# Side-chain changes in a minibinder against a DUF433 domain protein

The starting design was a 63-residue minibinder modelled against a DUF433 domain-containing protein from Planctomycetota.

Target sequence: MSAIAWPMIAIDAQGIAYVEGTRIKVIEIALDRIAHHWDVDEIRRQHPQLSLVQIHAALAYYYDNQSDCDRLIQARDQTAEALRRELENSQVQRKLR

Starting design: SNNKKEALRTLIDAYDETDDPDAKEQAAKMIAALGRRVLGGEIELPPDGNPDDIAEIVKEALQ

Predicted structure:
Amino acid sequence: MSAIAWPMIAIDAQGIAYVEGTRIKVIEIALDRIAHHWDVDEIRRQHPQLSLVQIHAALAYYYDNQSDCDRLIQARDQTAEALRRELENSQVQRKLR
Amino acid sequence: SNNKKEALRTLIDAYDETDDPDAKEQAAKMIAALGRRVLGGEIELPPDGNPDDIAEIVKEALQ
């Protein structure tokens, strides 16, 4: 059972964590921090609907659940890579016409 | 191991940075709950302690 209630984090039926009351996924905030190297103030500028406490809660949730979140990030990256390959192939075919 | 302490450090930053009393209280409660889980075997945490008091103990322990 969960030992911690995360009052600013909601988890859907697929186990995806969101900032409660928004459609912003925790892993989006995590990627803002770890991939873009944005600090919390920059993340807030990119997501002006979020408070500083909400951003910190999302990052804390990420660090506390890092293995599961990293798997979701990896799956998202695989989907994005497949889409980029499909779009690249379409552009190459257009040029070869 | 360091991931969970980083989660605590992130919440402590929220606690220190917010001026909203309700947000500060929420941060303190999260720090207390996670701190008991992560640090409960390393430091003495009062079982019935006020979240703000426990948050301060956790903050000291991570320095």

The binder's first helix lay along a target helix. Binder Ala7, Thr10, Leu11 and Ala14 covered the stretch around target His56 and Ala60, Glu6 rested on target Tyr63, and Asn3 hydrogen-bonded to target Gln66. From the second helix, binder Met30 met the target's Trp6–Met8 loop, and Leu34 met target Ile4. Binder Lys4 and Arg37 formed salt bridges with target Asp64.

All structures and effects described here were computed, and none was confirmed by experiment. Each step was compared with the parent sequence, the best design up to that point.

## Step 1: E6Q/A14L

E6Q/A14L was expected to enhance affinity and became the parent sequence. In the binder's first helix, Gln6 lay against target Tyr63 as the glutamate had, while Leu14 extended alanine's contact with target His56 to take in Val53. The added nonpolar contact plausibly helped, although neither change was tested alone. The improvement came even though binder Thr10 and Glu17 gave up their hydrogen bonds to His56 and binder Thr18 left Val53.

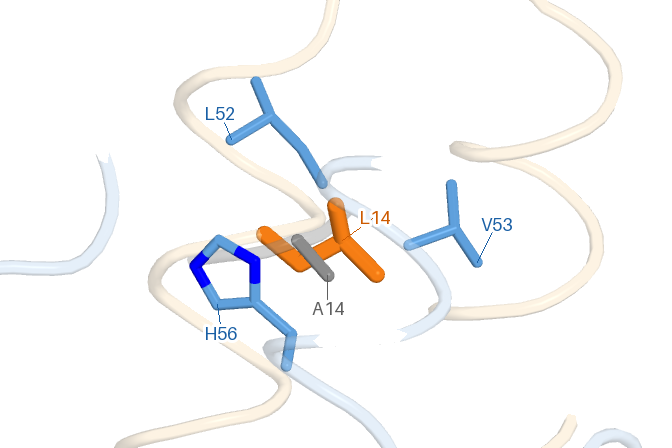
A14L beside target Leu52, Val53 and His56, with the old side chain in gray, the new one in orange and target residues in blue. Throughout, dashed lines are the polar contacts of just the one model drawn; a bond that most other predictions lack is treated as absent in the text.

## Step 2: A7L/D13G

A7L/D13G was expected to reduce affinity sharply, and the binder could no longer be placed reliably. Binder Ala7 had nestled among target Ala60, Tyr63 and Asp64, whereas Asp13 had only grazed target His56. Leucine may have been too large, or glycine may have loosened the first helix; this step could not separate them.

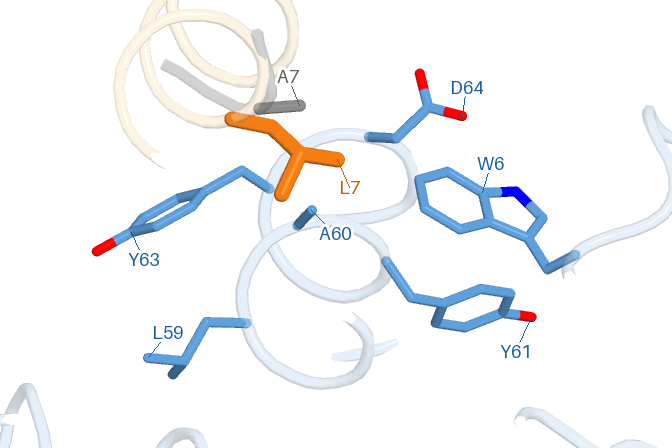
A7L overlaid on the parent's pose, near target Ala60, Tyr63 and Asp64.

## Step 3: R37M

With R37M, in the binder's second helix, affinity was expected to fall. Methionine preserved arginine's contact with target Ile4 but could not form its salt bridge to target Asp64. This suggested that the positive charge contributed something a long, nonpolar side chain could not replace.

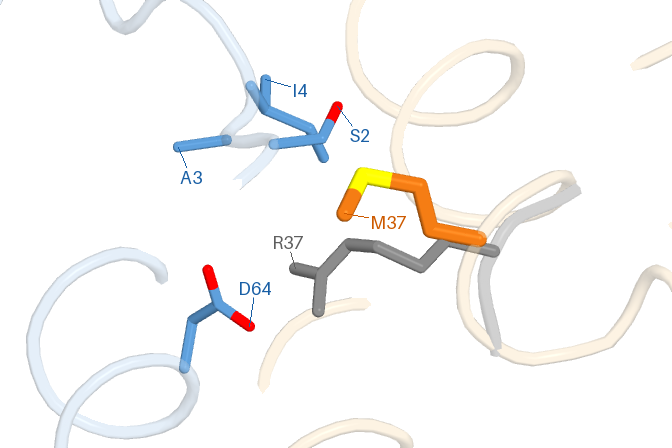
R37M beside target Ile4 and Asp64.

## Step 4: A7L

On its own, A7L was expected to reduce affinity greatly, again leaving no dependable pose. The leucine was therefore sufficient for a loss like that in step 2. Alanine's methyl group had let the binder helix lie close to target Ala60, Tyr63 and Asp64, and there was probably no room for more.

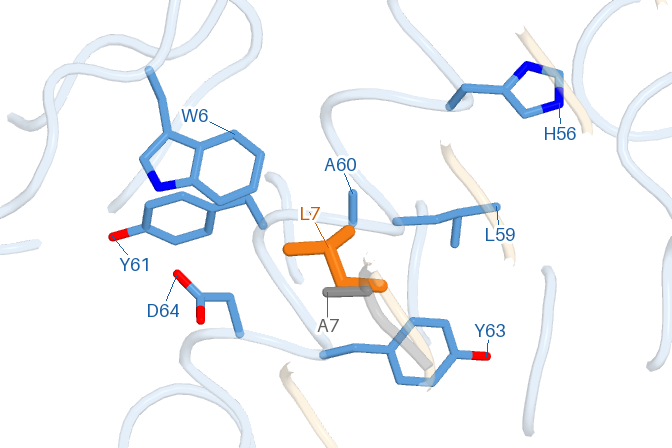
A7L superimposed on the parent's pose, with target Ala60, Tyr63 and Asp64.

## Step 5: D13S/Q26K

Lower affinity was expected for D13S/Q26K. Binder Ser13 brushed target His56 much as the aspartate had. In the second helix, Gln26 had lightly touched target Met8 and Val53, while Lys26 made no lasting contact. Binder Ala33 gained contact with target Ile4. These small differences did not clearly explain the decline.

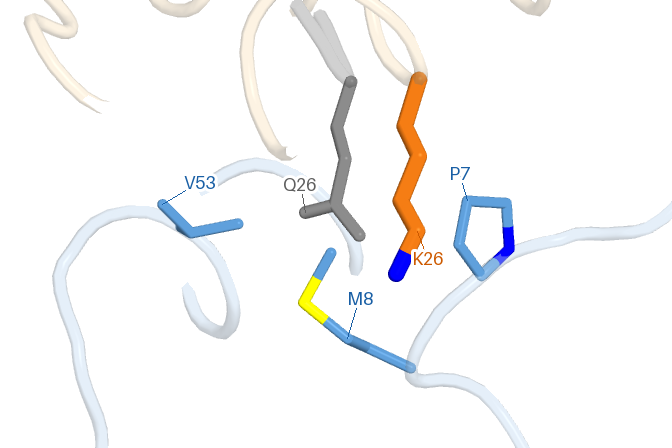
Q26K near target Pro7, Met8 and Val53.

## Step 6: L14F/E17Q

L14F/E17Q was expected to reduce affinity. Binder Phe14 kept leucine's contacts with target Val53 and His56 and also reached Leu52, while Gln17 lost the glutamate's faint touch on His56. Binder Leu11, Gln26 and Met30 gained contacts, but Lys4, Gln6 and Ala7 lost packing around target Tyr63 and Asp64. The ring may have won contact at one end of the helix by unseating the other.

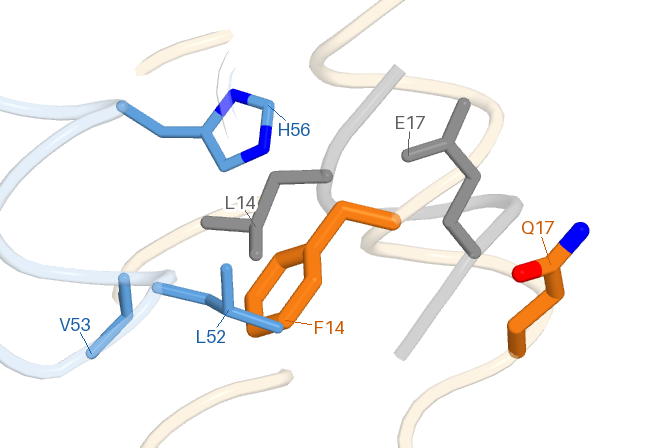
L14F/E17Q with target Leu52, Val53 and His56.

## Step 7: M30V

A large drop in affinity was expected from M30V, in the second helix. Methionine had lain against target Trp6 and Pro7; the shorter valine kept Pro7 and met Ala57 instead of Trp6. The binder shifted, losing the Lys4 hydrogen bond to the backbone of target Asp64 and the contacts of Asn3 and Gln6. Methionine's reach and flexibility apparently helped set the whole pose.

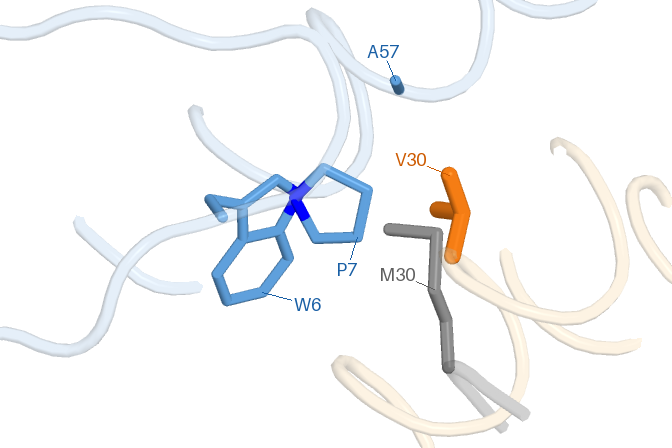
M30V among target Trp6, Pro7 and Ala57.

## Step 8: K4E/R37K

K4E/R37K was expected to reduce affinity substantially. Binder Lys4 had engaged target Asp64 through a salt bridge, a backbone hydrogen bond and packing, whereas Glu4 set a negative charge beside it. Binder Lys37 retained arginine's salt bridge but not its contact with target Ile4. Repulsion at position 4 was the likelier cause, though it was not isolated.

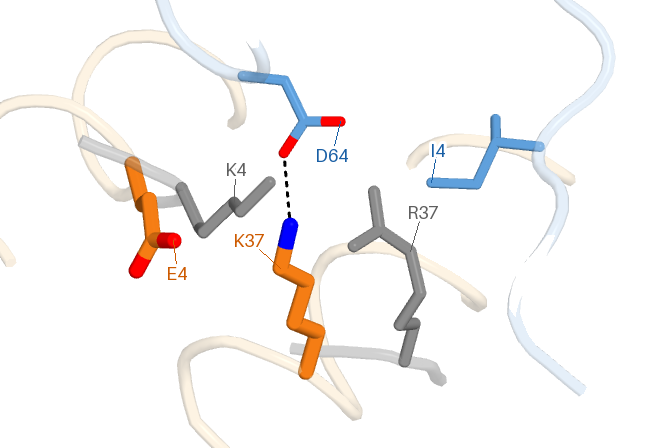
K4E/R37K near target Ile4 and Asp64.

## Step 9: L34Q/R37N

For L34Q/R37N, affinity was expected to decline. Binder position 34 traded a marginal contact with target Asp64 for an equally faint one with Ile4. The short, neutral Asn37 held neither of arginine's contacts with those residues, and binder Met30 came away from target Trp6. Losing the salt bridge probably contributed, as with R37M.

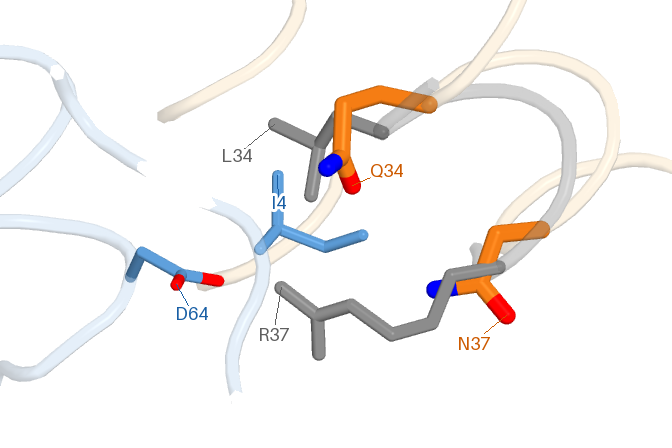
L34Q/R37N beside target Ile4 and Asp64.

## Step 10: L34F

L34F was expected to reduce affinity by a wide margin. Binder Leu34 had only skimmed target Asp64, while phenylalanine pressed against both Asp64 and Trp6, and binder Lys4 lost its packing on Asp64. The ring may have crowded the charged cluster, but the contacts did not fully account for so large a loss.

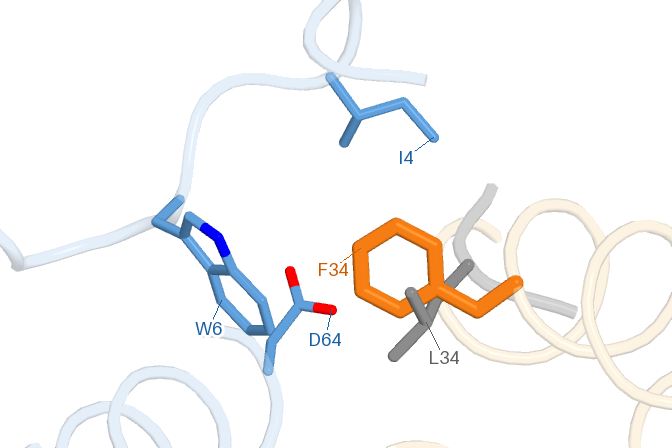
L34F with target Ile4, Trp6 and Asp64.

## Step 11: D13E/L14F

Affinity was expected to drop with D13E/L14F. Binder Glu13 lost the aspartate's slight contact with target His56, and Phe14 again added target Leu52. The pose moved: despite new contacts elsewhere, binder Asn3 left target Gln66, and Lys4 lost its backbone hydrogen bond and packing with target Asp64. As in step 6, the phenylalanine coincided with disruption at the helix's opposite end.

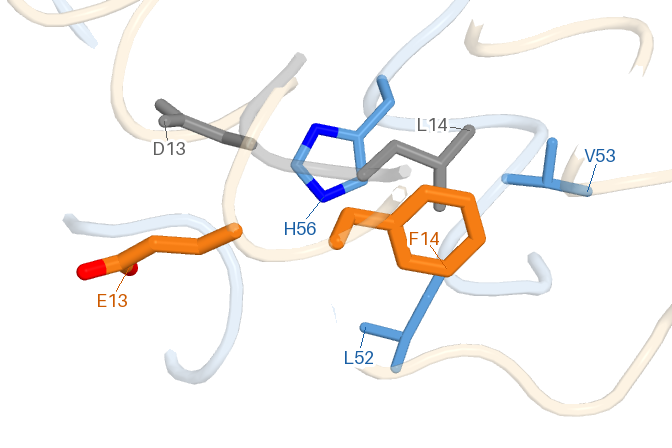
D13E/L14F near target Leu52, Val53 and His56.

## Step 12: R37Y

R37Y was expected to reduce affinity severely, and no trustworthy pose emerged. Tyrosine could not reproduce the binder arginine's salt bridge to target Asp64. Since the uncharged methionine had cost less, the rigid ring probably also fitted poorly beside target Ile4 and Asp64.

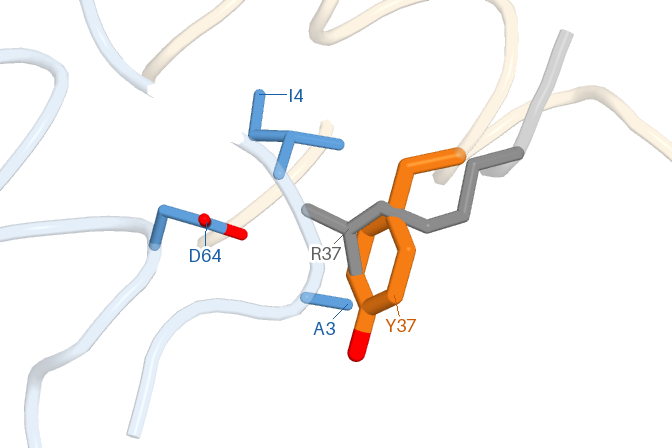
R37Y beside target Ala3, Ile4 and Asp64.

## Step 13: A7V/L14G

Much lower affinity was expected for A7V/L14G, whose placement was uncertain. Valine added branched bulk where binder Ala7 had fitted against target Ala60, Tyr63 and Asp64. Glycine removed the side chain that had covered target Val53 and His56, and it also favors helices poorly. Either change could have been responsible.

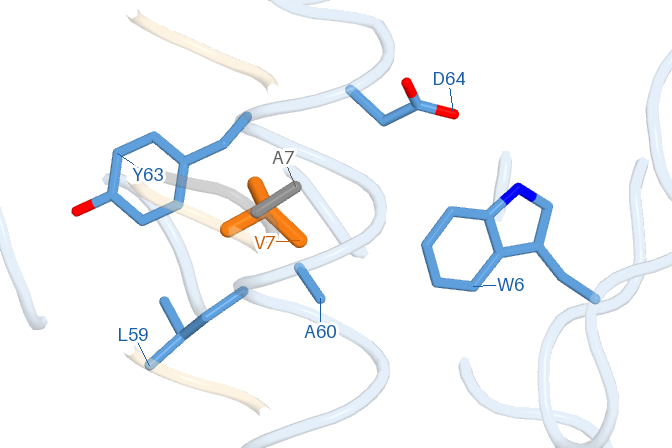
A7V laid onto the parent's pose, near target Ala60, Tyr63 and Asp64.

## Step 14: L11I/L14S

L11I/L14S was expected to reduce affinity heavily and gave no reliable binding position. Binder Leu11 had rested on target Ala60, and isoleucine branches closer to the backbone, which may have spoiled that fit. The small, polar Ser14 was also a poor substitute for leucine over target Val53 and His56. Their separate effects remained unknown.

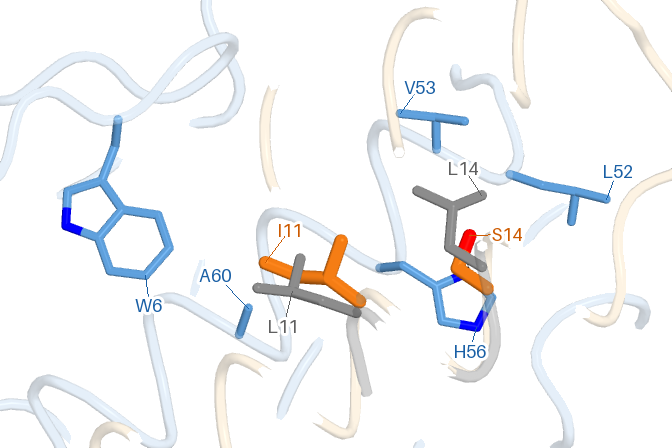
L11I/L14S with target Val53, His56 and Ala60.

## Step 15: Q6V/L14F

Q6V/L14F was expected to lower affinity. Binder Val6 did not maintain glutamine's contact with target Tyr63, while Phe14 once more reached target Leu52. Binder Asn3 moved from target Gln66 to Tyr63, and Ala7 lost its packing on target Ala60. Phe14 had now accompanied a decline in three different pairings, which implicated it without isolating it.

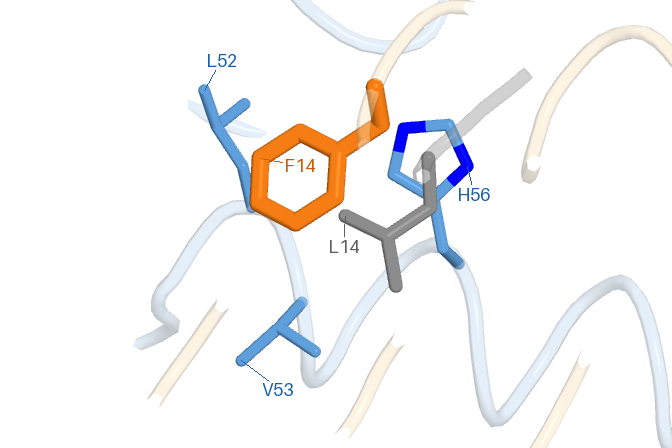
L14F against target Leu52, Val53 and His56.

## Step 16: N3S/D13E

N3S/D13E was expected to enhance affinity and replaced the parent sequence. Near the start of the first helix, binder Ser3 kept asparagine's contact with target Gln66 and added a hydrogen bond to the backbone of target Tyr63. Binder Glu13, like the aspartate, only grazed target His56. The short hydroxyl side chain's new bond was the more plausible source of the gain, though serine was not tested alone.

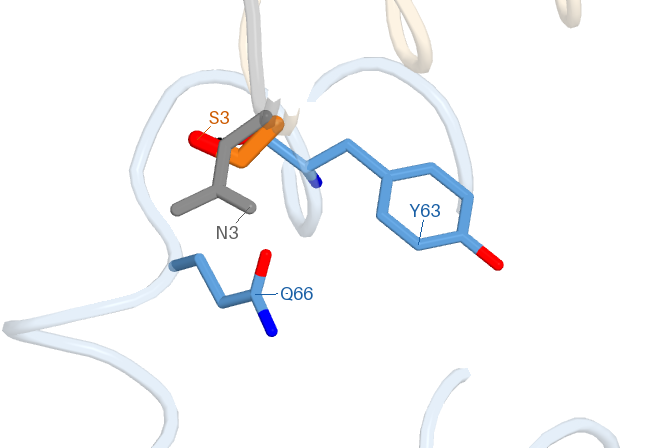
N3S beside target Tyr63 and Gln66.

## Step 17: T10I

Higher affinity was expected from T10I, and it was carried forward. In the middle of the first helix, threonine had contacted target His56, Leu59 and Ala60; isoleucine kept His56 and Ala60 and met Tyr63 in place of Leu59. Threonine's hydroxyl had no hydrogen bond to the target in the parent, so a larger hydrocarbon group probably suited this largely nonpolar surface better. The gain came despite binder Met30 losing contact with target Trp6.

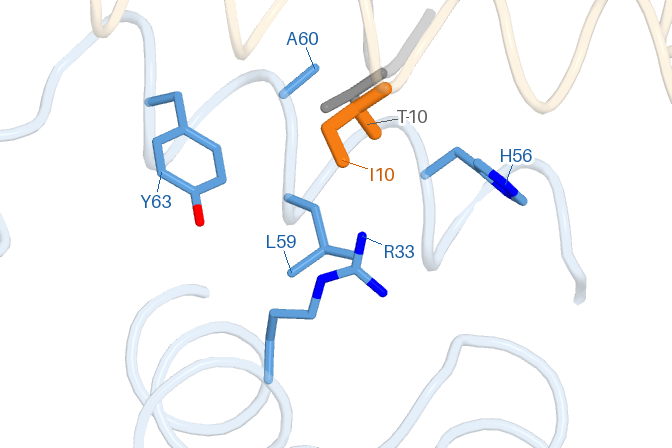
T10I with target His56, Leu59, Ala60 and Tyr63.

## Step 18: Q6E/A7R

Q6E/A7R was expected to reduce affinity markedly, and the binder's position became uncertain. Binder Gln6 had rested on target Tyr63, next to the close fit of Ala7. Glutamate at position 6 had been accommodated in the starting design, so suspicion fell on Arg7. Its bulk probably outweighed any attraction to target Asp64.

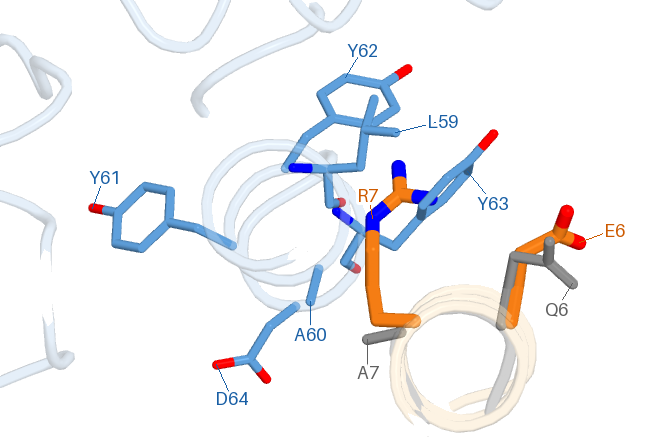
Q6E/A7R overlaid on the parent's pose, near target Ala60, Tyr63 and Asp64.

## The final design

The best design came from step 17 and carried N3S/E6Q/T10I/D13E/A14L. Its interface was predicted with confidence, and its expected affinity was far higher than that of the starting design.

Final sequence: SNSKKQALRILIELYDETDDPDAKEQAAKMIAALGRRVLGGEIELPPDGNPDDIAEIVKEALQ

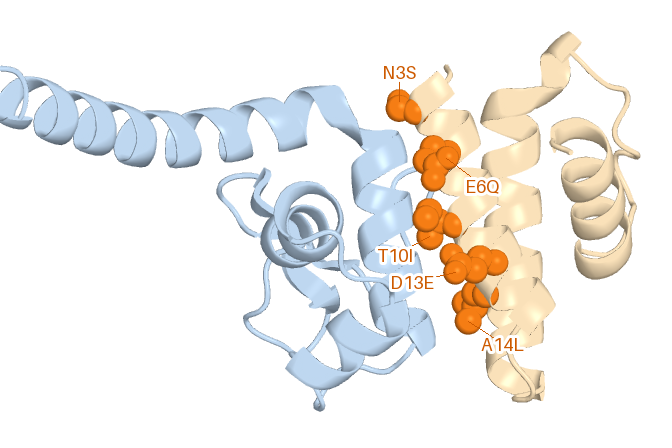
The final complex, with the target in pale blue, the binder in pale orange and side chains that differ from the start as orange spheres.

## What the target wants from a binder

The predictions favored a helix lying close along the target from Val53 to Gln66, with alanine at binder position 7; every variant with a larger residue there lost its pose. They favored medium aliphatic side chains along the same face: Ile10 over target His56, Ala60 and Tyr63, Leu11 on Ala60, and Leu14 over Val53 and His56. The evidence for Leu11 and Leu14 came only from paired changes.

Around target Asp64, the predictions favored positive charge from binder Lys4 and Arg37. Nearby, the best design used Ser3 to hydrogen-bond to the target backbone and Gln6 to rest on target Tyr63. On the second helix, the long, flexible Met30 was preferred to valine against the target loop at Pro7, and Leu34 was preferred to phenylalanine.

The choices to avoid, by these predictions, were bulk at binder position 7, an uncharged residue at 37, a ring at 34, and probably an acid at 4. Phenylalanine, glycine and serine at 14 appeared only in poorer designs. Extra contact alone was not enough, and the favored side chains added it while leaving the binder seated around target Tyr63 and Asp64.